Substitutions in a minibinder against a PAS domain-containing protein from Dictyosteliales

Target, a PAS domain-containing protein (possibly one domain of it): MVEISEEFCKILGYSSIQHFDESHVGNNVIWDDLVHPQIIPFTNRYAMEALVKGLRSFQRPCIFRKSNGRYLSVNLLVQFDNDYTVFKTSILQQYSEVSHDLSGEYIVREFRGKQACLELDDTFI

Starting binder: SPPPTPAERERIRRDFKEAMKLVKKLKKKYAGDPDMIDLIEKAEALARKAKGVAPMHIIKNGLKYYAAQ

Predicted starting complex, target first:
Amino acid sequence: MVEISEEFCKILGYSSIQHFDESHVGNNVIWDDLVHPQIIPFTNRYAMEALVKGLRSFQRPCIFRKSNGRYLSVNLLVQFDNDYTVFKTSILQQYSEVSHDLSGEYIVREFRGKQACLELDDTFI
Amino acid sequence: SPPPTPAERERIRRDFKEAMKLVKKLKKKYAGDPDMIDLIEKAEALARKAKGVAPMHIIKNGLKYYAAQ
């Protein structure tokens, strides 16, 4: 289950959490439904690497599709609960809107090779 | 947290089998890369300990990424 805030919804152009929920018919992986398709593989990798390293949260660049179909680059914080059952996502900073079609050089520079990391006190429970 | 439902247990079992197939494939693919072998072995160990749907989903999909490279 993925929990989002009213602020997250507003930043992405949804009028409410209910509007957001109605737009994203029910799955466990919010990444694939919201994330720019060209970077989905990297976000899945980031989540796995964080999990195997025992991180309880990480900050990564991410690109979300807004309700109007345009793409927004952000600094994303992801927080796991103790069981890694719920992912809580927060937009820490908005950067810029980006192209629907990203160049390979941009993707390599911004996403390839980077590890899910940053802060952490970790406990696997 | 509540125990998995029967449907969730079936999904966990299926995902575990897929993850183990990927681990085997990846160990062959990356045999000469110690950093990658270390990552694969840590993911394997965690998959064997995973009790919930979300951790297994994350492990399986992360391993699929590397298998596709």

All structures and outcomes below were predicted by computation, and none was measured experimentally.

1. The first mutant changed binder leucine 46 to glutamate and glycine 62 to tyrosine. Leu46 had packed against target Leu51 and Val52, while Gly62 grazed target Asn44 and Met48. The mutant ranked far below the starting design, which remained the reference (the best design so far). No reliable binding pose emerged. A charge on a hydrophobic patch, or a ring where there had been no side chain, could each have been responsible.

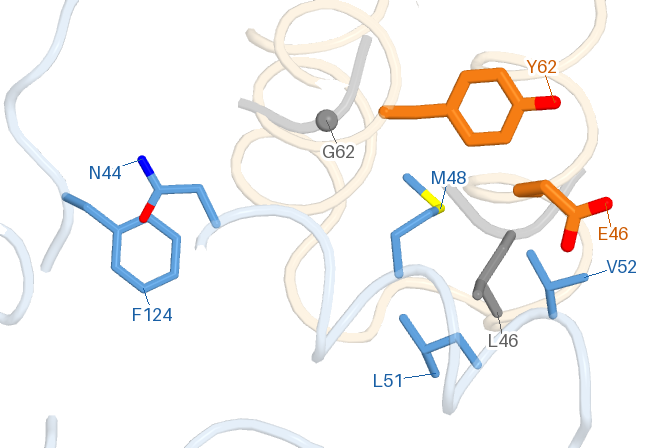
Leucine 46 to glutamate and glycine 62 to tyrosine near target Asn44, Met48, Leu51 and Val52, with old side chains gray, new ones orange and target residues blue. In every panel, a dashed line is a polar contact in that particular model; the text follows the consensus of the predictions, so the two can differ.

2. Binder arginine 11 to proline was paired with tyrosine 66 to isoleucine. Arg11 had no steady target contact, whereas Tyr66 lay against target Arg45 and Met48 and hydrogen-bonded to Glu49. By the model, this mutant was less likely to bind, and its placement was uncertain. Isoleucine cannot make that hydrogen bond, and proline may have disturbed the first helix.

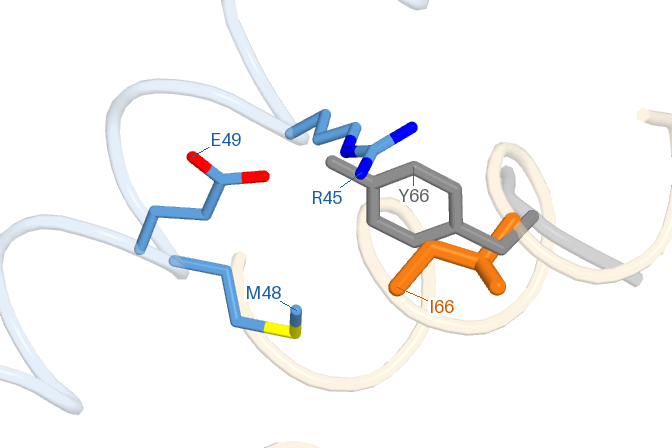
Tyrosine 66 to isoleucine beside target Arg45, Met48 and Glu49.

3. This mutant carried arginine 11 to glutamine and isoleucine 59 to glutamine. Of the two binder residues, only Ile59 had reached the target, lightly touching Met48 and Leu51. A much weaker binder was predicted, with no dependable pose. A polar amide may have suited those nonpolar neighbors poorly, although the two effects were not separated.

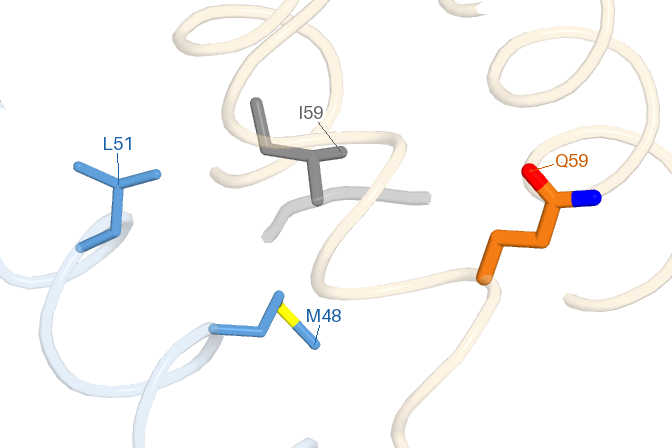
Isoleucine 59 to glutamine, overlaid on the reference pose, with target Met48 and Leu51.

4. Binder isoleucine 58 to leucine came with leucine 63 to tryptophan. Ile58 had sat against target Ala47, Met48 and Phe87, and Leu63 had brushed Met48. The pair ranked far lower and could not be placed with confidence. Both substitutions were hydrophobic, suggesting that shape or size mattered at one or both sites.

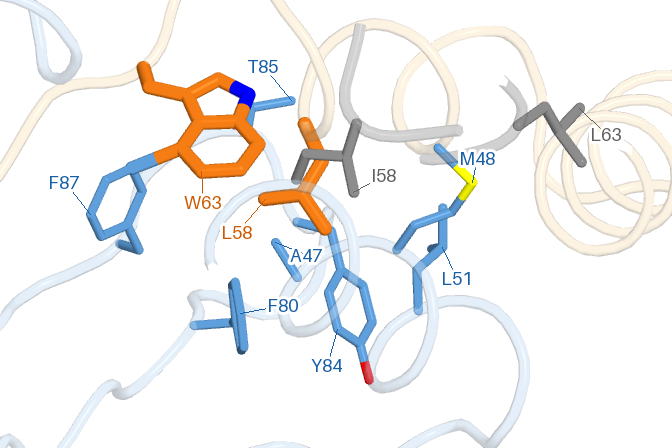
Isoleucine 58 to leucine and leucine 63 to tryptophan, with target Ala47, Met48, Leu51 and Phe87.

5. Alanine 54 to serine and leucine 63 to alanine altered two binder residues in light contact with target Phe87 and Met48, respectively. The model made binding much less likely and settled on no clear pose. A hydroxyl beside an aromatic ring and a shortened side chain might both have eroded the hydrophobic face.

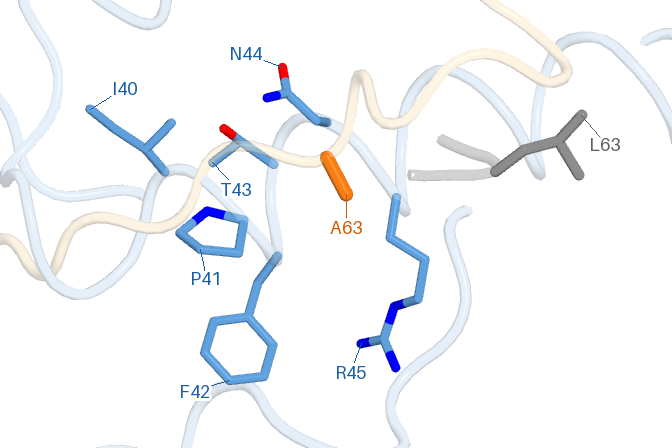
Leucine 63 to alanine, overlaid on the reference pose, with target residues Ile40 to Arg45.

6. Binder arginine 11 to tyrosine accompanied glycine 62 to serine. Arg11 lay outside the interface, and Gly62 just met target Asn44 and Met48. The mutant ranked far lower, without a trustworthy pose. As with the earlier tyrosine at 62, there may have been no room for a side chain, but neither substitution was tested alone.

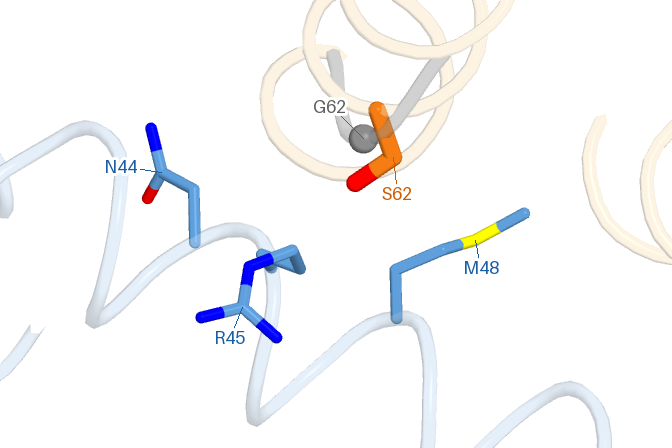
Glycine 62 to serine near target Asn44, Arg45 and Met48.

7. Isoleucine 59 to tryptophan was the sole substitution, at the binder position that skimmed target Met48 and Leu51. This mutant was expected to be a much weaker binder, and its pose was unresolved. The large indole probably did not fit the space that isoleucine had occupied.

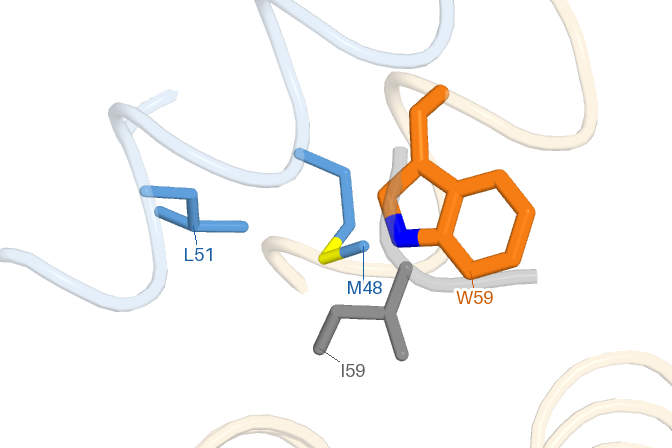
Isoleucine 59 to tryptophan, overlaid on the reference pose, with target Met48 and Leu51.

8. Binder isoleucine 59 to valine removed one carbon from the same side chain next to target Met48 and Leu51. It ranked far lower and gave no reliable pose. With polar, larger and smaller replacements all faring badly, the position appeared to need isoleucine's particular fit, though its light contacts hardly explained such sensitivity.

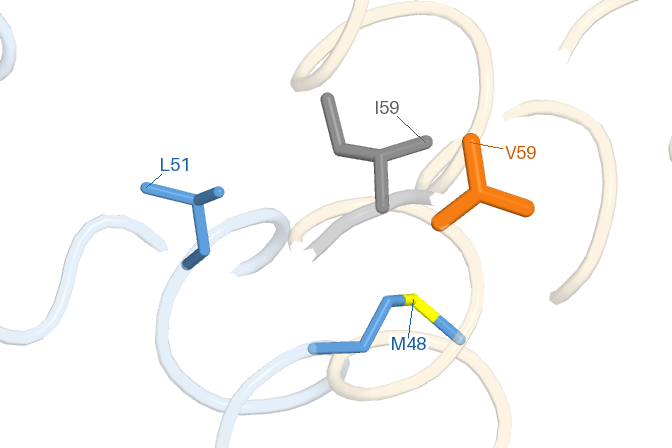
Isoleucine 59 to valine, overlaid on the reference pose, with target Met48 and Leu51.

9. Alanine 43 to glutamate changed a residue of the binder's second helix that had only just reached target Met48 and Val52. Binding became far less likely, by the model, and the placement was uncertain. A long, charged side chain was probably hard to accommodate against this nonpolar surface.

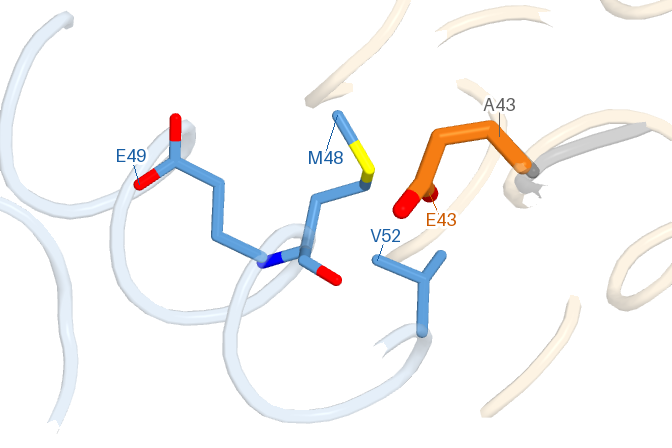
Alanine 43 to glutamate, overlaid on the reference pose, with target Met48, Glu49 and Val52.

10. Methionine 36 to leucine, also in the second helix, replaced a binder residue with no steady target contact. The mutant was expected to be a much stronger binder and became the reference. Leu36 likewise stayed off the target, but binder Leu63 now packed against target Met48, and binder Tyr66 gained a hydrogen bond to target Arg45. The effect seemed indirect: leucine, being less flexible than methionine, may have steadied the helices that present the binding face.

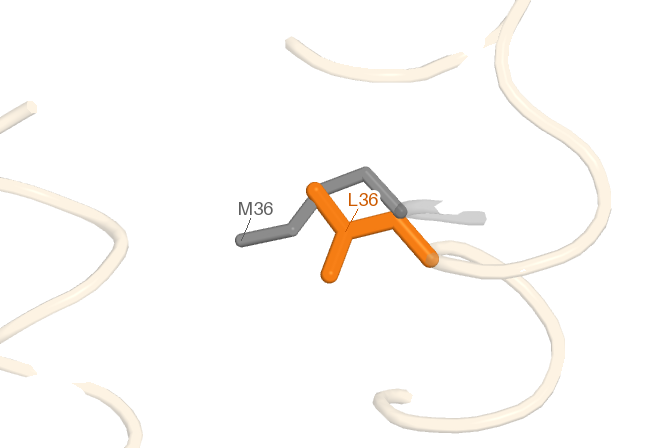
Methionine 36 to leucine, with no target residue close enough to be drawn.

11. With Leu36 carried forward, binder leucine 63 to isoleucine was combined with tyrosine 65 to lysine. Leu63 had rested on target Met48, and Tyr65 on Pro41, Phe42 and Arg45, with a hydrogen bond to the last. The mutant ranked far below the new reference and lacked a credible pose. Lysine removed the ring and may have been repelled by Arg45, while isoleucine's branching may have spoiled the fit at Met48.

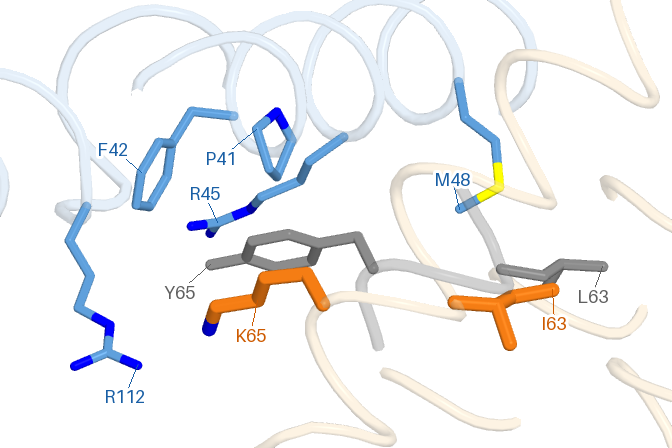
Tyrosine 65 to lysine and leucine 63 to isoleucine, overlaid on the reference pose, with target Pro41, Phe42, Arg45 and Met48.

12. Alanine 43 to arginine placed a positive charge at the binder site bordering target Met48 and Val52. A much weaker binder was predicted, with no settled pose. Since both charges had fared badly here, the site probably needed a small, uncharged residue.

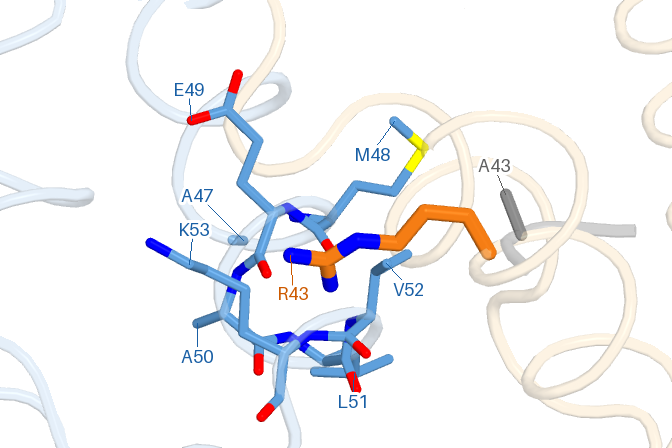
Alanine 43 to arginine, overlaid on the reference pose, with target residues Ala47 to Lys53.

13. Binder tyrosine 65 to glutamate replaced the ring that lay across target Pro41, Phe42 and Arg45 and hydrogen-bonded to Arg45. The mutant ranked lower. Glu65 kept only the Pro41 contact; binder Pro55 gained packing on target Thr85, but binder Leu39 lost Met48 and Val52. A charge complementary to Arg45 apparently could not make up for the aromatic surface.

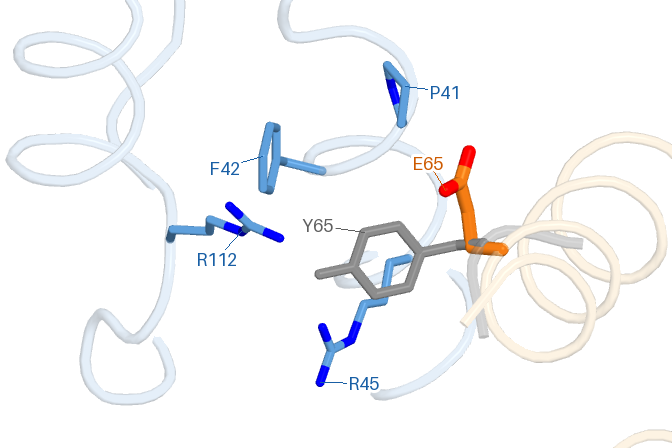
Tyrosine 65 to glutamate, with target Pro41, Phe42, Arg45 and Arg112.

14. Lysine 42 to arginine and leucine 63 to glutamate altered binder residues that had packed on target Val52 and Met48, respectively. By the model, the mutant was far less likely to bind, and no pose was dependable. Arginine preserved the charge at 42, so a carboxylate against Met48 was the more plausible, though unproven, cause.

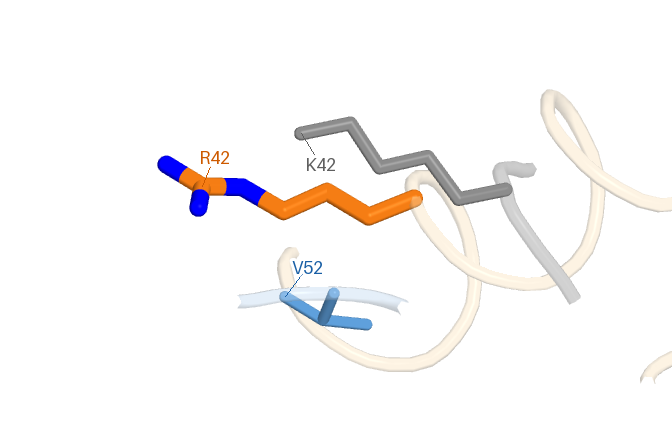
Lysine 42 to arginine beside target Val52.

15. Glutamine 69 to glutamate changed the binder's last residue, which had no lasting contact with the target. The mutant ranked about level with the reference, and the substitution was not kept. Glu69 made no steady contact either, so the added charge probably faced solvent.

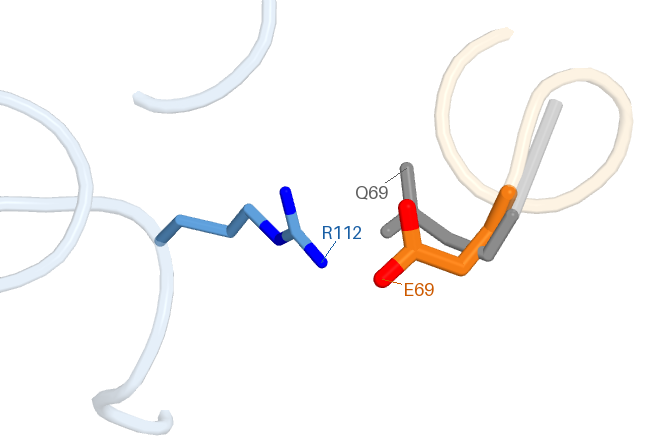
Glutamine 69 to glutamate, with target Arg112.

16. Binder tyrosine 65 to histidine was paired with tyrosine 66 to glutamine. Between them, the tyrosines had covered target Pro41, Phe42, Arg45 and Met48 and hydrogen-bonded to Arg45 and Glu49. The mutant was expected to be a far weaker binder and could not be positioned reliably. Both replacements can form hydrogen bonds, which suggested that the tyrosines' reach and broad rings mattered too.

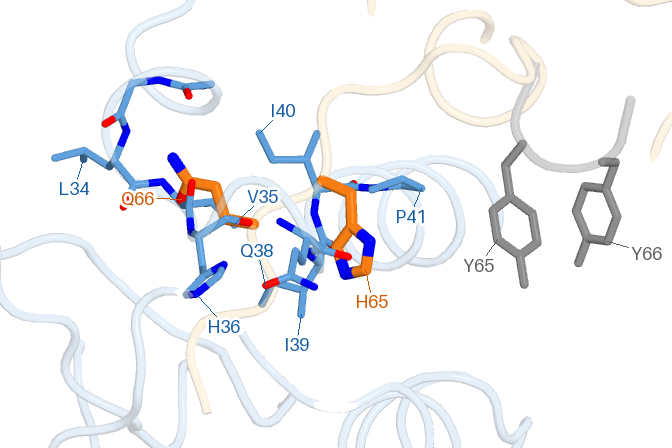
Tyrosine 65 to histidine and tyrosine 66 to glutamine, overlaid on the reference pose, with target residues including His36, Ile40 and Pro41.

17. Binder leucine 46 to isoleucine came with proline 55 to valine. Leu46 had packed against target Leu51 and Val52, while Pro55 had only grazed Leu51, Tyr84 and Thr85. The mutant ranked higher and became the reference. Ile46 kept both contacts, and Val55 packed on target Tyr84 and Phe87. Binder Ser1 and His57 gained hydrogen bonds to target Thr85 and Asp32, respectively, although binder Leu39 lost Met48 and Val52. Valine may have fitted the aromatic patch better, but neither substitution could be credited alone.

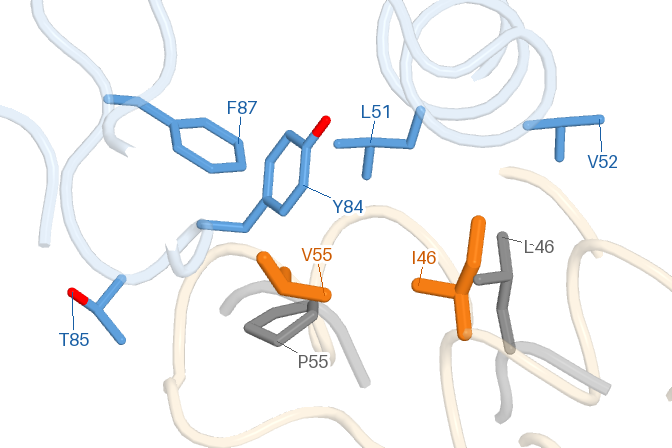
Proline 55 to valine and leucine 46 to isoleucine, with target Leu51, Val52, Tyr84, Thr85 and Phe87.

This last mutant was the best design overall. It carried Leu36, Ile46 and Val55, ranked far above the start and had a confidently predicted interface.

Final binder: SPPPTPAERERIRRDFKEAMKLVKKLKKKYAGDPDLIDLIEKAEAIARKAKGVAVMHIIKNGLKYYAAQ

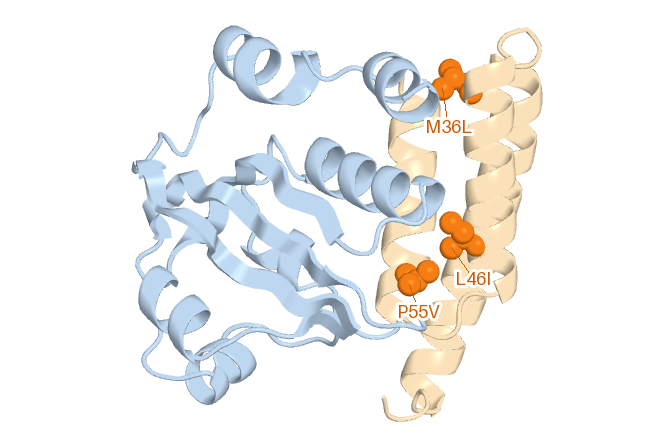
The final complex, with the target pale blue, the binder pale orange and side chains that differ from the start as orange spheres.

The predictions favored a closely fitted hydrophobic face over the target helix bearing Ala47, Met48, Leu51 and Val52. Binder Ile58 lay at its center, also reaching target Trp31 and Phe87, with Ile59 on Leu51, Leu63 on Met48, and Lys42 and an aliphatic residue at 46 on Val52. Small nonpolar residues at binder positions 54 and 55 suited the patch around target Tyr84 and Phe87. At the other end, the predictions favored tyrosines at 65 and 66, which combined packing around target Phe42, Arg45 and Met48 with hydrogen bonds to Arg45 and Glu49. Binder Ser1 and His57 added polar contacts at the rim, and leucine was preferred to methionine at 36, away from the interface.

The predictions disfavored long, charged residues at binder position 43, resizing Ile59 and replacing Tyr65. Paired substitutions argued less firmly against charge at 46 or 63, any side chain at 62 and the loss of Tyr66. Even a light contact was no sign that a position would tolerate change.